# Design review: a nanobody against a Bacillaceae thioredoxin family protein

The target is a thioredoxin family protein from Bacillaceae.

Target sequence: MDKVYFYTKENCSLCDDAEAFLEMFQQDYEFEIEKRDIYTNDDWLEKYHLLIPVITIKDIELDCEHVDYGTLQRTIEDNLPIRKR

Starting nanobody, numbered sequentially rather than by an antibody scheme: QVQLQESGGGLVQAGGSLRLSCAASGNSISGNVLGWYRQAPGKERELVAGITAYGSPGYADSVKGRFTISRDNAKNTVYLQMNSLKPEDTAVYYCAVYEKRSGNTAEVDTYWGQGTQVTVSS

This is the structural model for those sequences.
């Protein structure tokens, strides 16, 4: 199953919105969400603290300037399989 | 468990408007993500619009600028305002509530309404 990496932190409304949209798309596309709290890993904190929320899909990385419903939907649709029903 | 009932569908001319409502009962929608889906004959069901617990909306490209999702937590209701309707918008429209499962951060239970028919004639 394809993995989508979600770099996040607590008390982040943009992060909460991004997570909500991922969960909506997960109902129609087949992928697993791996949530990564950047404050639990020094490498993630160093790399991402100014960029969160960050979502990684295959080779594509979407940061806070790019993580919106439309961009996320297009990226998921183009790269992840439709969930069979 | 939450139960959802859509209303406001019908027959409308192209370029017209409709407002769909989805009334929830049995549980509060406060704190939940809500969505509208549609399914045209012979096509897969598609997500049209979503709205977060904080009121942040998102739209499929095909309806952006024409449709508006909103929520009224006090009335336990979600709405879809559909403007500039096209024949391509003809479908059964379903509302949905995404409830997170206890103890599992990546999983939600999705509850669906019965659907309401929207038919847009040319």
């Amino acid at each position: 199953m394809d993995k989508v990496y979600f770099y996040t932190k607590e008390n982040c409304s943009l992060c909460d919105d991004a997570e909500a949209f991922l969960e909506m798309f997960q109902q129609d596309y087949e992928f697993e969400i791996e949530k990564r709290d950047i404050y639990t890993n020094d490498d993630w904190l160093e790399k991402y603290h100014l960029l969160i929320p960050v979502i990684t899909i295959k080779d594509i990385e979407l940061d806070c300037e790019h993580v919106d419903y439309g961009t996320l939907q297009r990226t998921i649709e183009d790269n992840l399989p439709i969930r069979k029903r | 468990q939450v139960q959802l009932q859509e209303s406001g569908g019908g027959l409308v001319q192209a370029g017209g408007s409709l407002r769909l409502s989805c009334a929830a009962s049995g549980n509060s929608i406060s704190g939940n993500v809500l969505g509208w889906y549609r399914q045209a004959p012979g096509k897969e069901r598609e997500l049209v619009a979503g709205i977060t617990a904080y009121g942040s909306p998102g739209y499929a490209d095909s309806v952006k600028g024409r449709f508006t999702i909103s929520r009224d937590n006090a009335k336990n209701t979600v709405y879809l305002q559909m403007n500039s309707l096209k024949p391509e918008d003809t479908a059964v429209y379903y509302c949905a509530v995404y409830e997170k499962r206890s103890g599992n951060t990546a999983e939600v239970d999705t509850y669906w309404g019965q659907g309401t028919q929207v038919t847009v004639s040319s």

All structures and binding outcomes here are computed predictions, not measurements.

## S56I+V108I

The starting nanobody serves as the template, the best design so far. Its S56 in CDR2 hydrogen-bonds to target D17, and its V108 in CDR3 rests against target E23. This variant turns both into isoleucine.

I'd call S56I+V108I a loser for predicted binding. The nanobody no longer settles into a reliable position, so there are no new contacts to interpret. The lost hydrogen bond or the extra bulk beside E23 could be responsible, but the pair does not separate them. Neither change is kept.

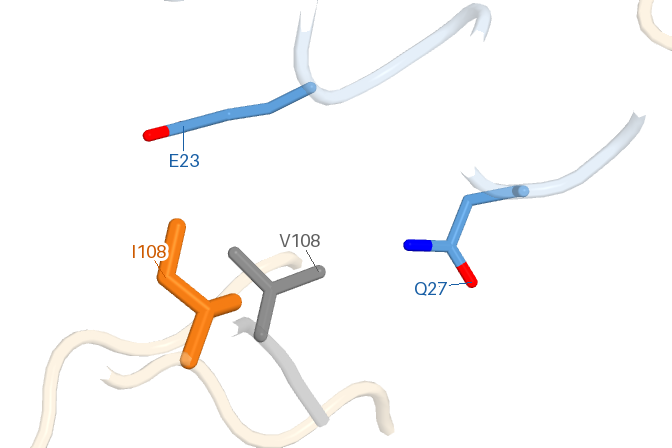
V108I beside target E23 and Q27, with the old side chain in gray, the new one in orange and target residues in blue. In every panel, a dashed line is a polar contact in that particular model; only those that persist from model to model count as bonds in the text.

## Y54S+S56F

In CDR2, nanobody Y54 lies against target D16, while S56 bonds to target D17. These changes effectively make an aromatic ring and a serine trade places.

The modeled complex suggests that Y54S+S56F leaves binding about where the template has it. S54 takes over the hydrogen bond to D17, F56 covers target D17 and F21, and nanobody V108 also reaches target Q27. The gains may simply offset the losses. The template stays.

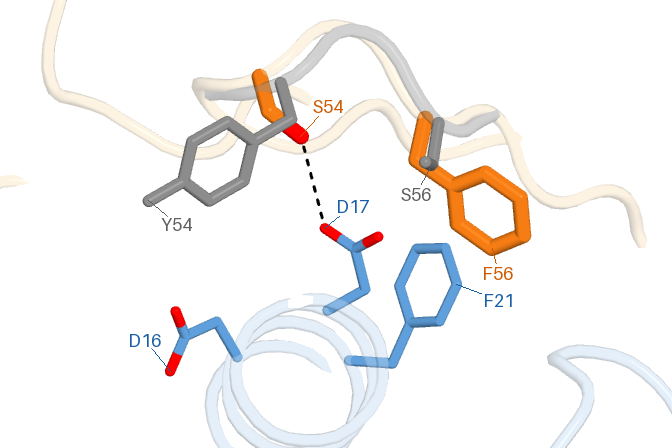
Y54S+S56F with target D16, D17 and F21.

## T52V

Nanobody T52 in CDR2 hydrogen-bonds to target D17 and fits against D17, A20 and F21. Valine has nearly the same shape, with a methyl in place of the hydroxyl.

The nanobody with T52V is a weaker predicted hit than the template and is dropped. No dependable complex emerges. Since size hardly changes, the likely cost is the hydroxyl and its bond to the aspartate.

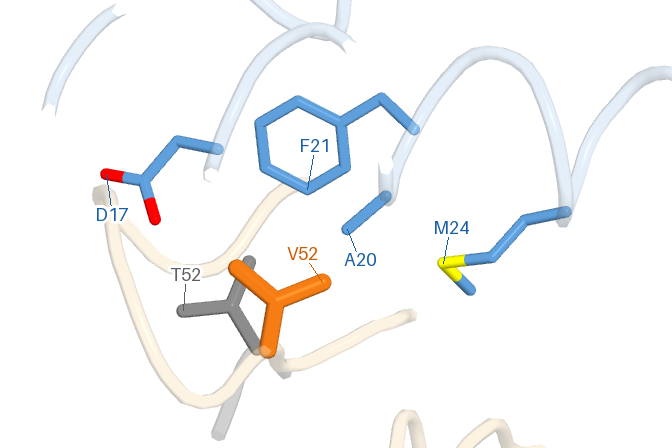
T52V laid onto the template's pose, with target D17, A20, F21 and M24.

## T52N

The same threonine, set against target D17, A20 and F21, now becomes asparagine, a longer polar residue.

I'd put T52N down as a loss for predicted binding, and T52 stays. Placement on the target is again uncertain. Together with T52V, this suggests that the site needs both of threonine's features: a well-placed hydroxyl for D17 and a compact nonpolar surface for A20 and F21.

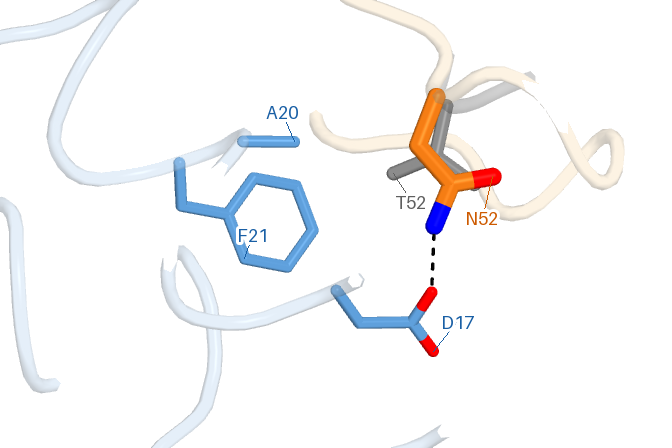
T52N with target D17, A20 and F21.

## Y59L

Nanobody Y59, at the end of CDR2, only grazes target Y69 and Q73. Leucine replaces its ring with a smaller hydrophobic group.

Modeling suggests that Y59L makes no real difference to binding. L59 brushes Y69 alone, and so peripheral a position probably has little need for the ring or its hydroxyl. The template keeps Y59.

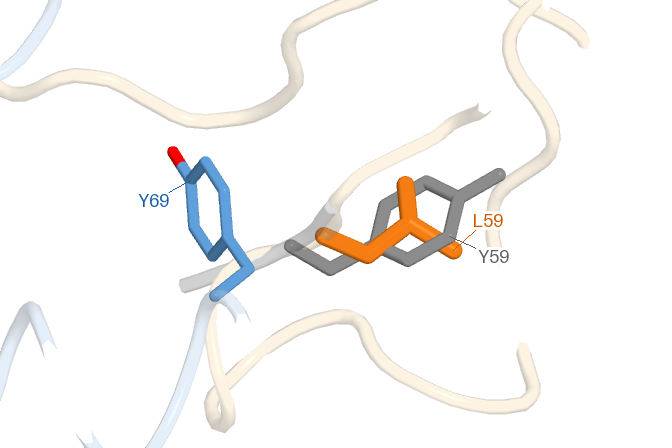
Y59L beside target Y69.

## T110V

Nanobody T110 in CDR3 hydrogen-bonds to target Q27. Valine preserves the branched shape and removes the hydroxyl.

With T110V, the nanobody is a far stronger predicted hit and becomes the new template. V110 sits against Q27. Elsewhere, nanobody A106 meets target I33, and nanobody L47 loses contact with target Y69. Glutamine has methylene groups as well as an amide, and nonpolar contact with it may be worth more here than a hydrogen bond that competes with water. The same substitution hurts at position 52, so each hydrogen bond needs judging in its own setting.

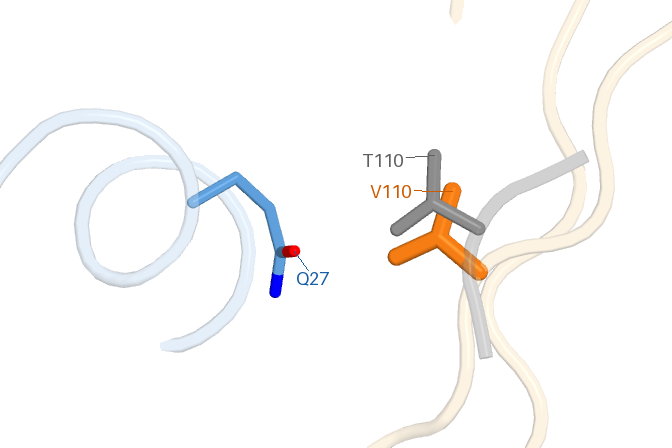
T110V beside target Q27.

## V33F

Nanobody V33 in CDR1 contacts target A20 and M24, one helical turn apart. Phenylalanine puts a much larger hydrophobic group there.

I'd call V33F a heavy loser for predicted binding, and it is discarded. The prediction offers no trustworthy arrangement of the two proteins. The ring probably lacks room and holds the nanobody away from the helix.

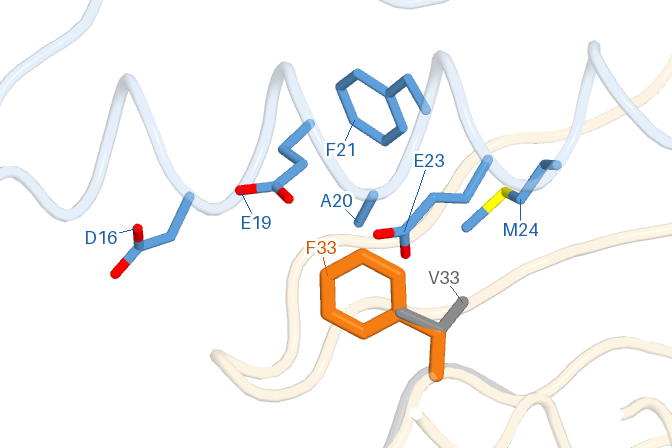
V33F laid onto the template's pose, with target residues including A20, E23 and M24.

## Y54F

In the current template, nanobody Y54 lies against target S13 and D16 and hydrogen-bonds to D16. Phenylalanine removes only its hydroxyl.

The model suggests that Y54F greatly loosens binding relative to the template, and it cannot place the variant with confidence. The small chemical difference points to the hydroxyl: this acidic stretch of the target appears to favor a hydrogen-bond donor. The change is not kept.

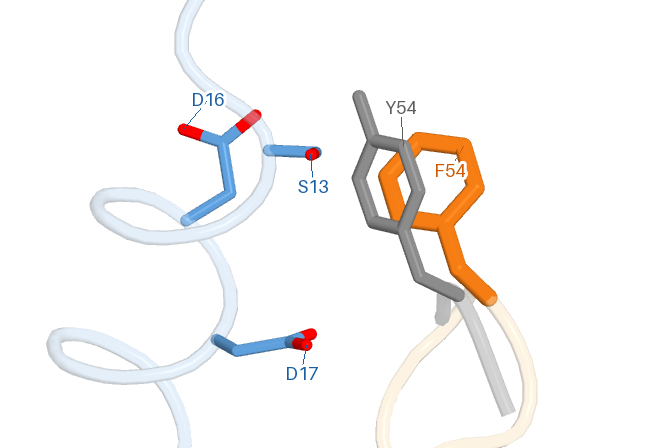
Y54F laid onto the template's pose, with target S13, D16 and D17.

## Y54W

The same tyrosine, with its contacts to target S13 and D16, becomes the larger tryptophan.

The Y54W nanobody is a weaker predicted hit, so the template stands. W54 rests on target D16 and D17 without a hydrogen bond. Nanobody L47 gains contacts with target M24, F25 and Y69, which apparently do not compensate. Tryptophan has a donor in its ring, but its geometry may keep that group from the aspartates.

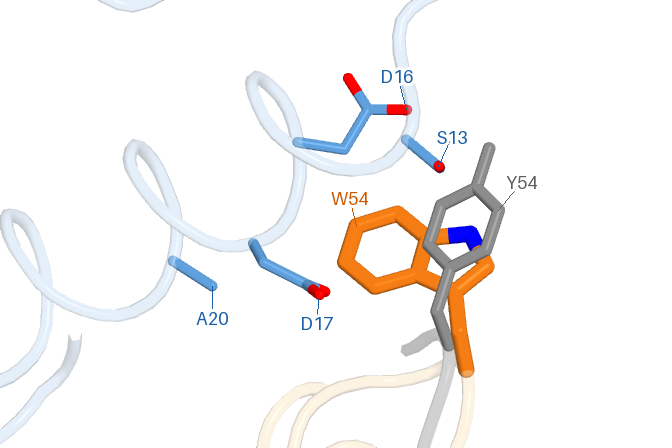
Y54W with target S13, D16, D17 and A20.

## G50I

Nanobody G50, at the start of CDR2, makes only glancing contact with target M24. Isoleucine adds a branched hydrophobic side chain where there is none.

I'd count G50I as a large loss for predicted binding, and it is set aside. No convincing bound structure results. Sparse contact around a glycine need not mean a cavity to fill; isoleucine may crowd the target or disturb the nanobody's own structure.

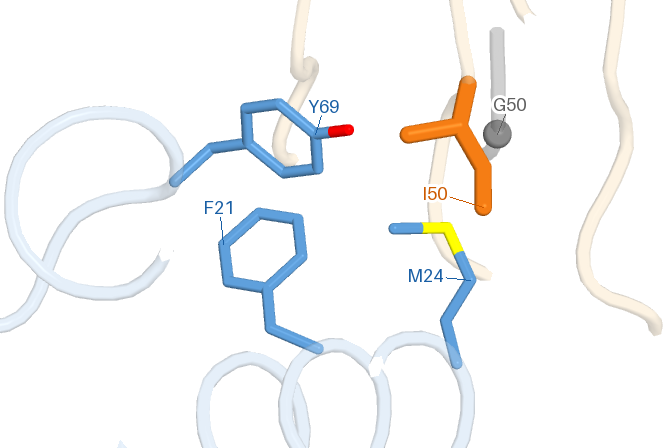
G50I with target F21, M24 and Y69.

## Y59N

Nanobody Y59 still skims target Y69 and Q73. This time it becomes a small, polar asparagine.

The modeled complex suggests that Y59N loosens binding, so Y59 stays. N59 skims the same residues, while nanobody L47 gains contact with target F25 and nanobody D61 forms a salt bridge with target R74. These contacts do not explain the decline. Since leucine is tolerated in the starting design, some hydrophobic bulk may be useful here.

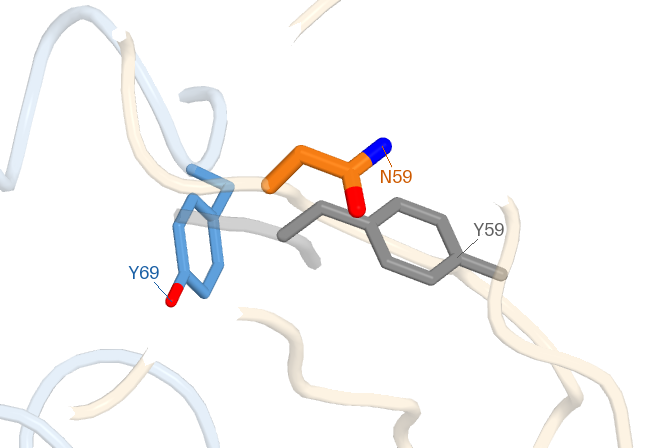
Y59N beside target Y69.

## Y54R+S56I

Nanobody Y54 touches target S13 and bonds to D16, and nanobody S56 bonds to target D17. This variant puts a positive charge at the first position and a hydrophobic group at the second.

The nanobody with Y54R+S56I is a stronger predicted hit, and both changes join T110V in the template. R54 lies along S13 and D17 and forms a salt bridge with D17, while I56 also presses against D17. In the nanobody framework, Y37 gains a hydrogen bond to the backbone of target M24 and contact with target Q27, and L47 meets M24.

Arginine plausibly takes over as a polar partner for D17, freeing position 56 for nonpolar contact, much as serine does in Y54S+S56F. Neither change is made alone, so the credit belongs to the pair.

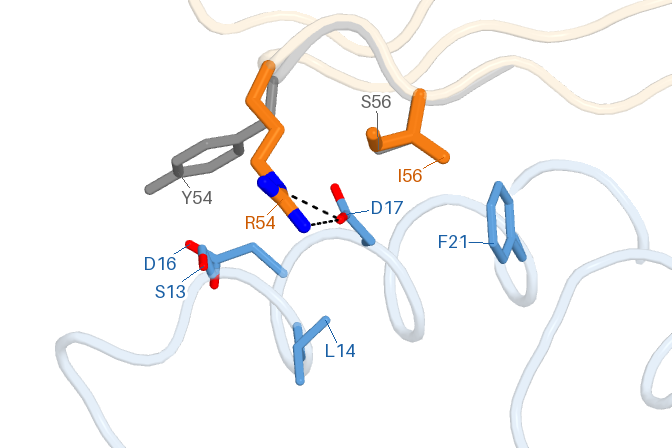
Y54R+S56I with target S13, L14, D16, D17 and F21.

## Y98F

Nanobody Y98 in CDR3 nestles among target E23, M24 and Q27, with no hydrogen bond to them. Phenylalanine keeps the ring and drops the hydroxyl.

I'd call Y98F a winner for predicted binding, and it is carried forward. F98 touches the same residues, and nanobody Y37 gains contact with target D28. The ring seems to do the work here, and removing the hydroxyl may spare the cost of burying an unpaired polar group. In Y54F, by contrast, the deleted hydroxyl has a partner on the target.

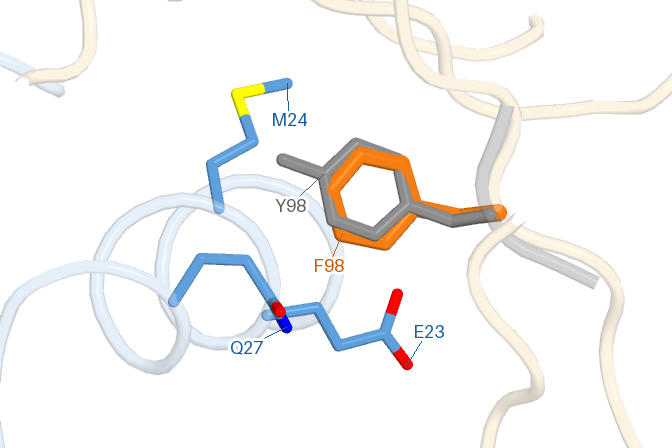
Y98F with target E23, M24 and Q27.

## R54I

Nanobody R54 contacts target S13 and pairs its charge with target D17. Isoleucine is shorter and uncharged.

The modeled complex suggests that R54I sharply loosens binding, and the template keeps R54. I54 scarcely reaches D17, and both the salt bridge and the S13 contact disappear. This isolates arginine's importance in the present template and supports the inference that position 54 needs a polar group able to engage an aspartate.

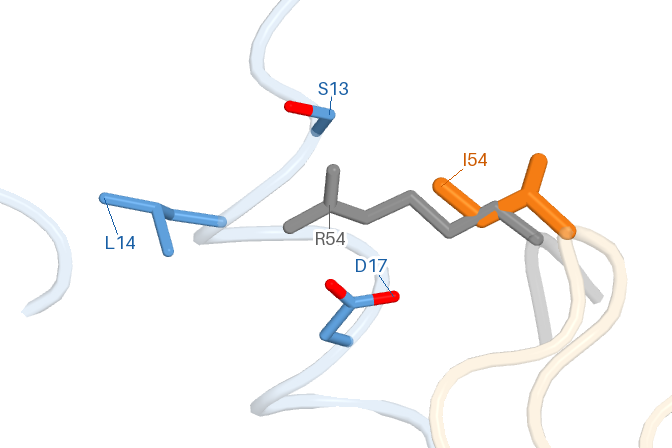
R54I with target S13, L14 and D17.

## V33A

Nanobody V33, which sits against target A20 and M24, is trimmed to alanine.

The V33A nanobody is a stronger predicted hit and becomes the template. A33 only just reaches A20 and M24, so added contact cannot account for the gain. Read alongside V33F, the result suggests that a small side chain lets the target helix seat more comfortably against the rest of the nanobody.

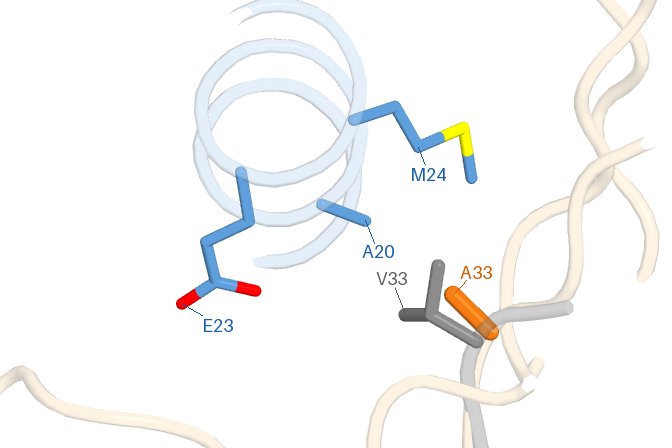
V33A with target A20, E23 and M24.

## G50S

Nanobody G50 now lightly touches target F21, M24 and Y69. Serine adds a small polar side chain.

I'd call G50S a loser for predicted binding, and glycine stays. S50 makes fuller contact with M24, but nanobody T52 loses its contact with target A20. Even a small side chain may shift CDR2, and a hydroxyl is a poor match for these largely nonpolar neighbors. The larger loss with isoleucine also fits a shortage of room.

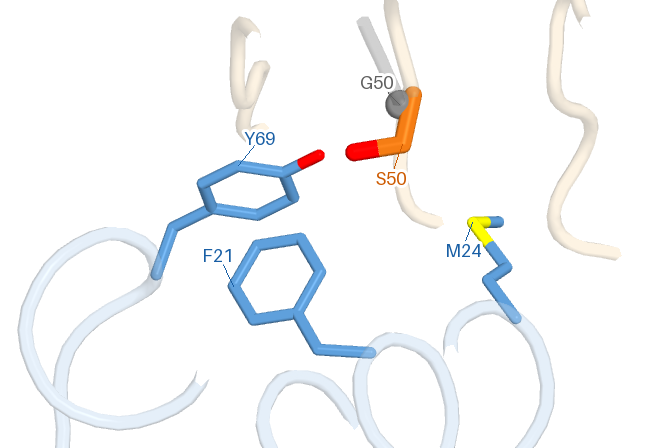
G50S with target F21, M24 and Y69.

## V33A+Y54R+S56I+Y98F+T110V

The best design carries these five changes. Its interface is modeled with confidence, and its predicted binding is far better than that of the starting nanobody.

Final sequence: QVQLQESGGGLVQAGGSLRLSCAASGNSISGNALGWYRQAPGKERELVAGITARGIPGYADSVKGRFTISRDNAKNTVYLQMNSLKPEDTAVYYCAVFEKRSGNTAEVDVYWGQGTQVTVSS

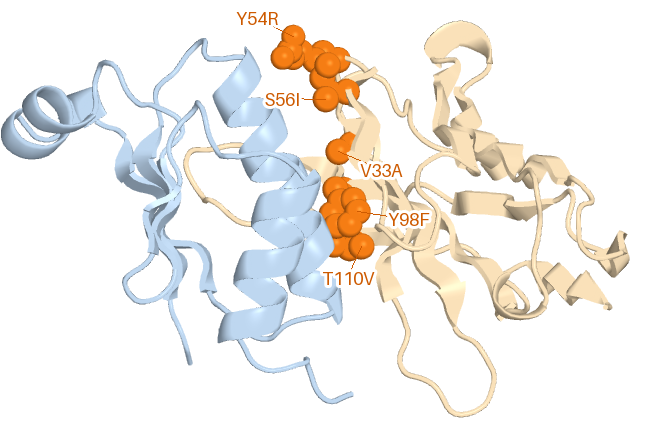
The whole final complex, with the target in pale blue, the nanobody in pale orange and the side chains that differ from the start as orange spheres.

## What the predictions favor against this target

The modeled interface mainly follows the target's helical surface from S13 to D28, where acidic residues flank a nonpolar patch of A20, F21, M24 and F25. The predictions favor polar partners for target D17: threonine at nanobody position 52, and arginine at 54 accompanied by isoleucine at 56. Nanobody K100 forms salt bridges with target E19 and E23, and framework R45 forms one with target D28, although it also sits near the like charge of target R85. Neither K100 nor R45 is varied, so their value is inferred from contacts alone.

Around target M24 and Q27, the predictions favor nonpolar CDR3 side chains, with phenylalanine at 98 and valine at 110. Nanobody V108 rests on target E23, and A106 on target K35. The unchanged framework also takes part: Y37 bonds to the backbone of target M24, L47 covers target M24, F25 and Y69, and W112 meets target Q27.

Small residues fare best facing the middle of the helix, with alanine at nanobody position 33 and glycine at 50. The predictions argue against adding bulk at either site, replacing T52 with valine or asparagine, putting asparagine at 59, or giving position 54 a side chain that makes no polar bond to the target's aspartates.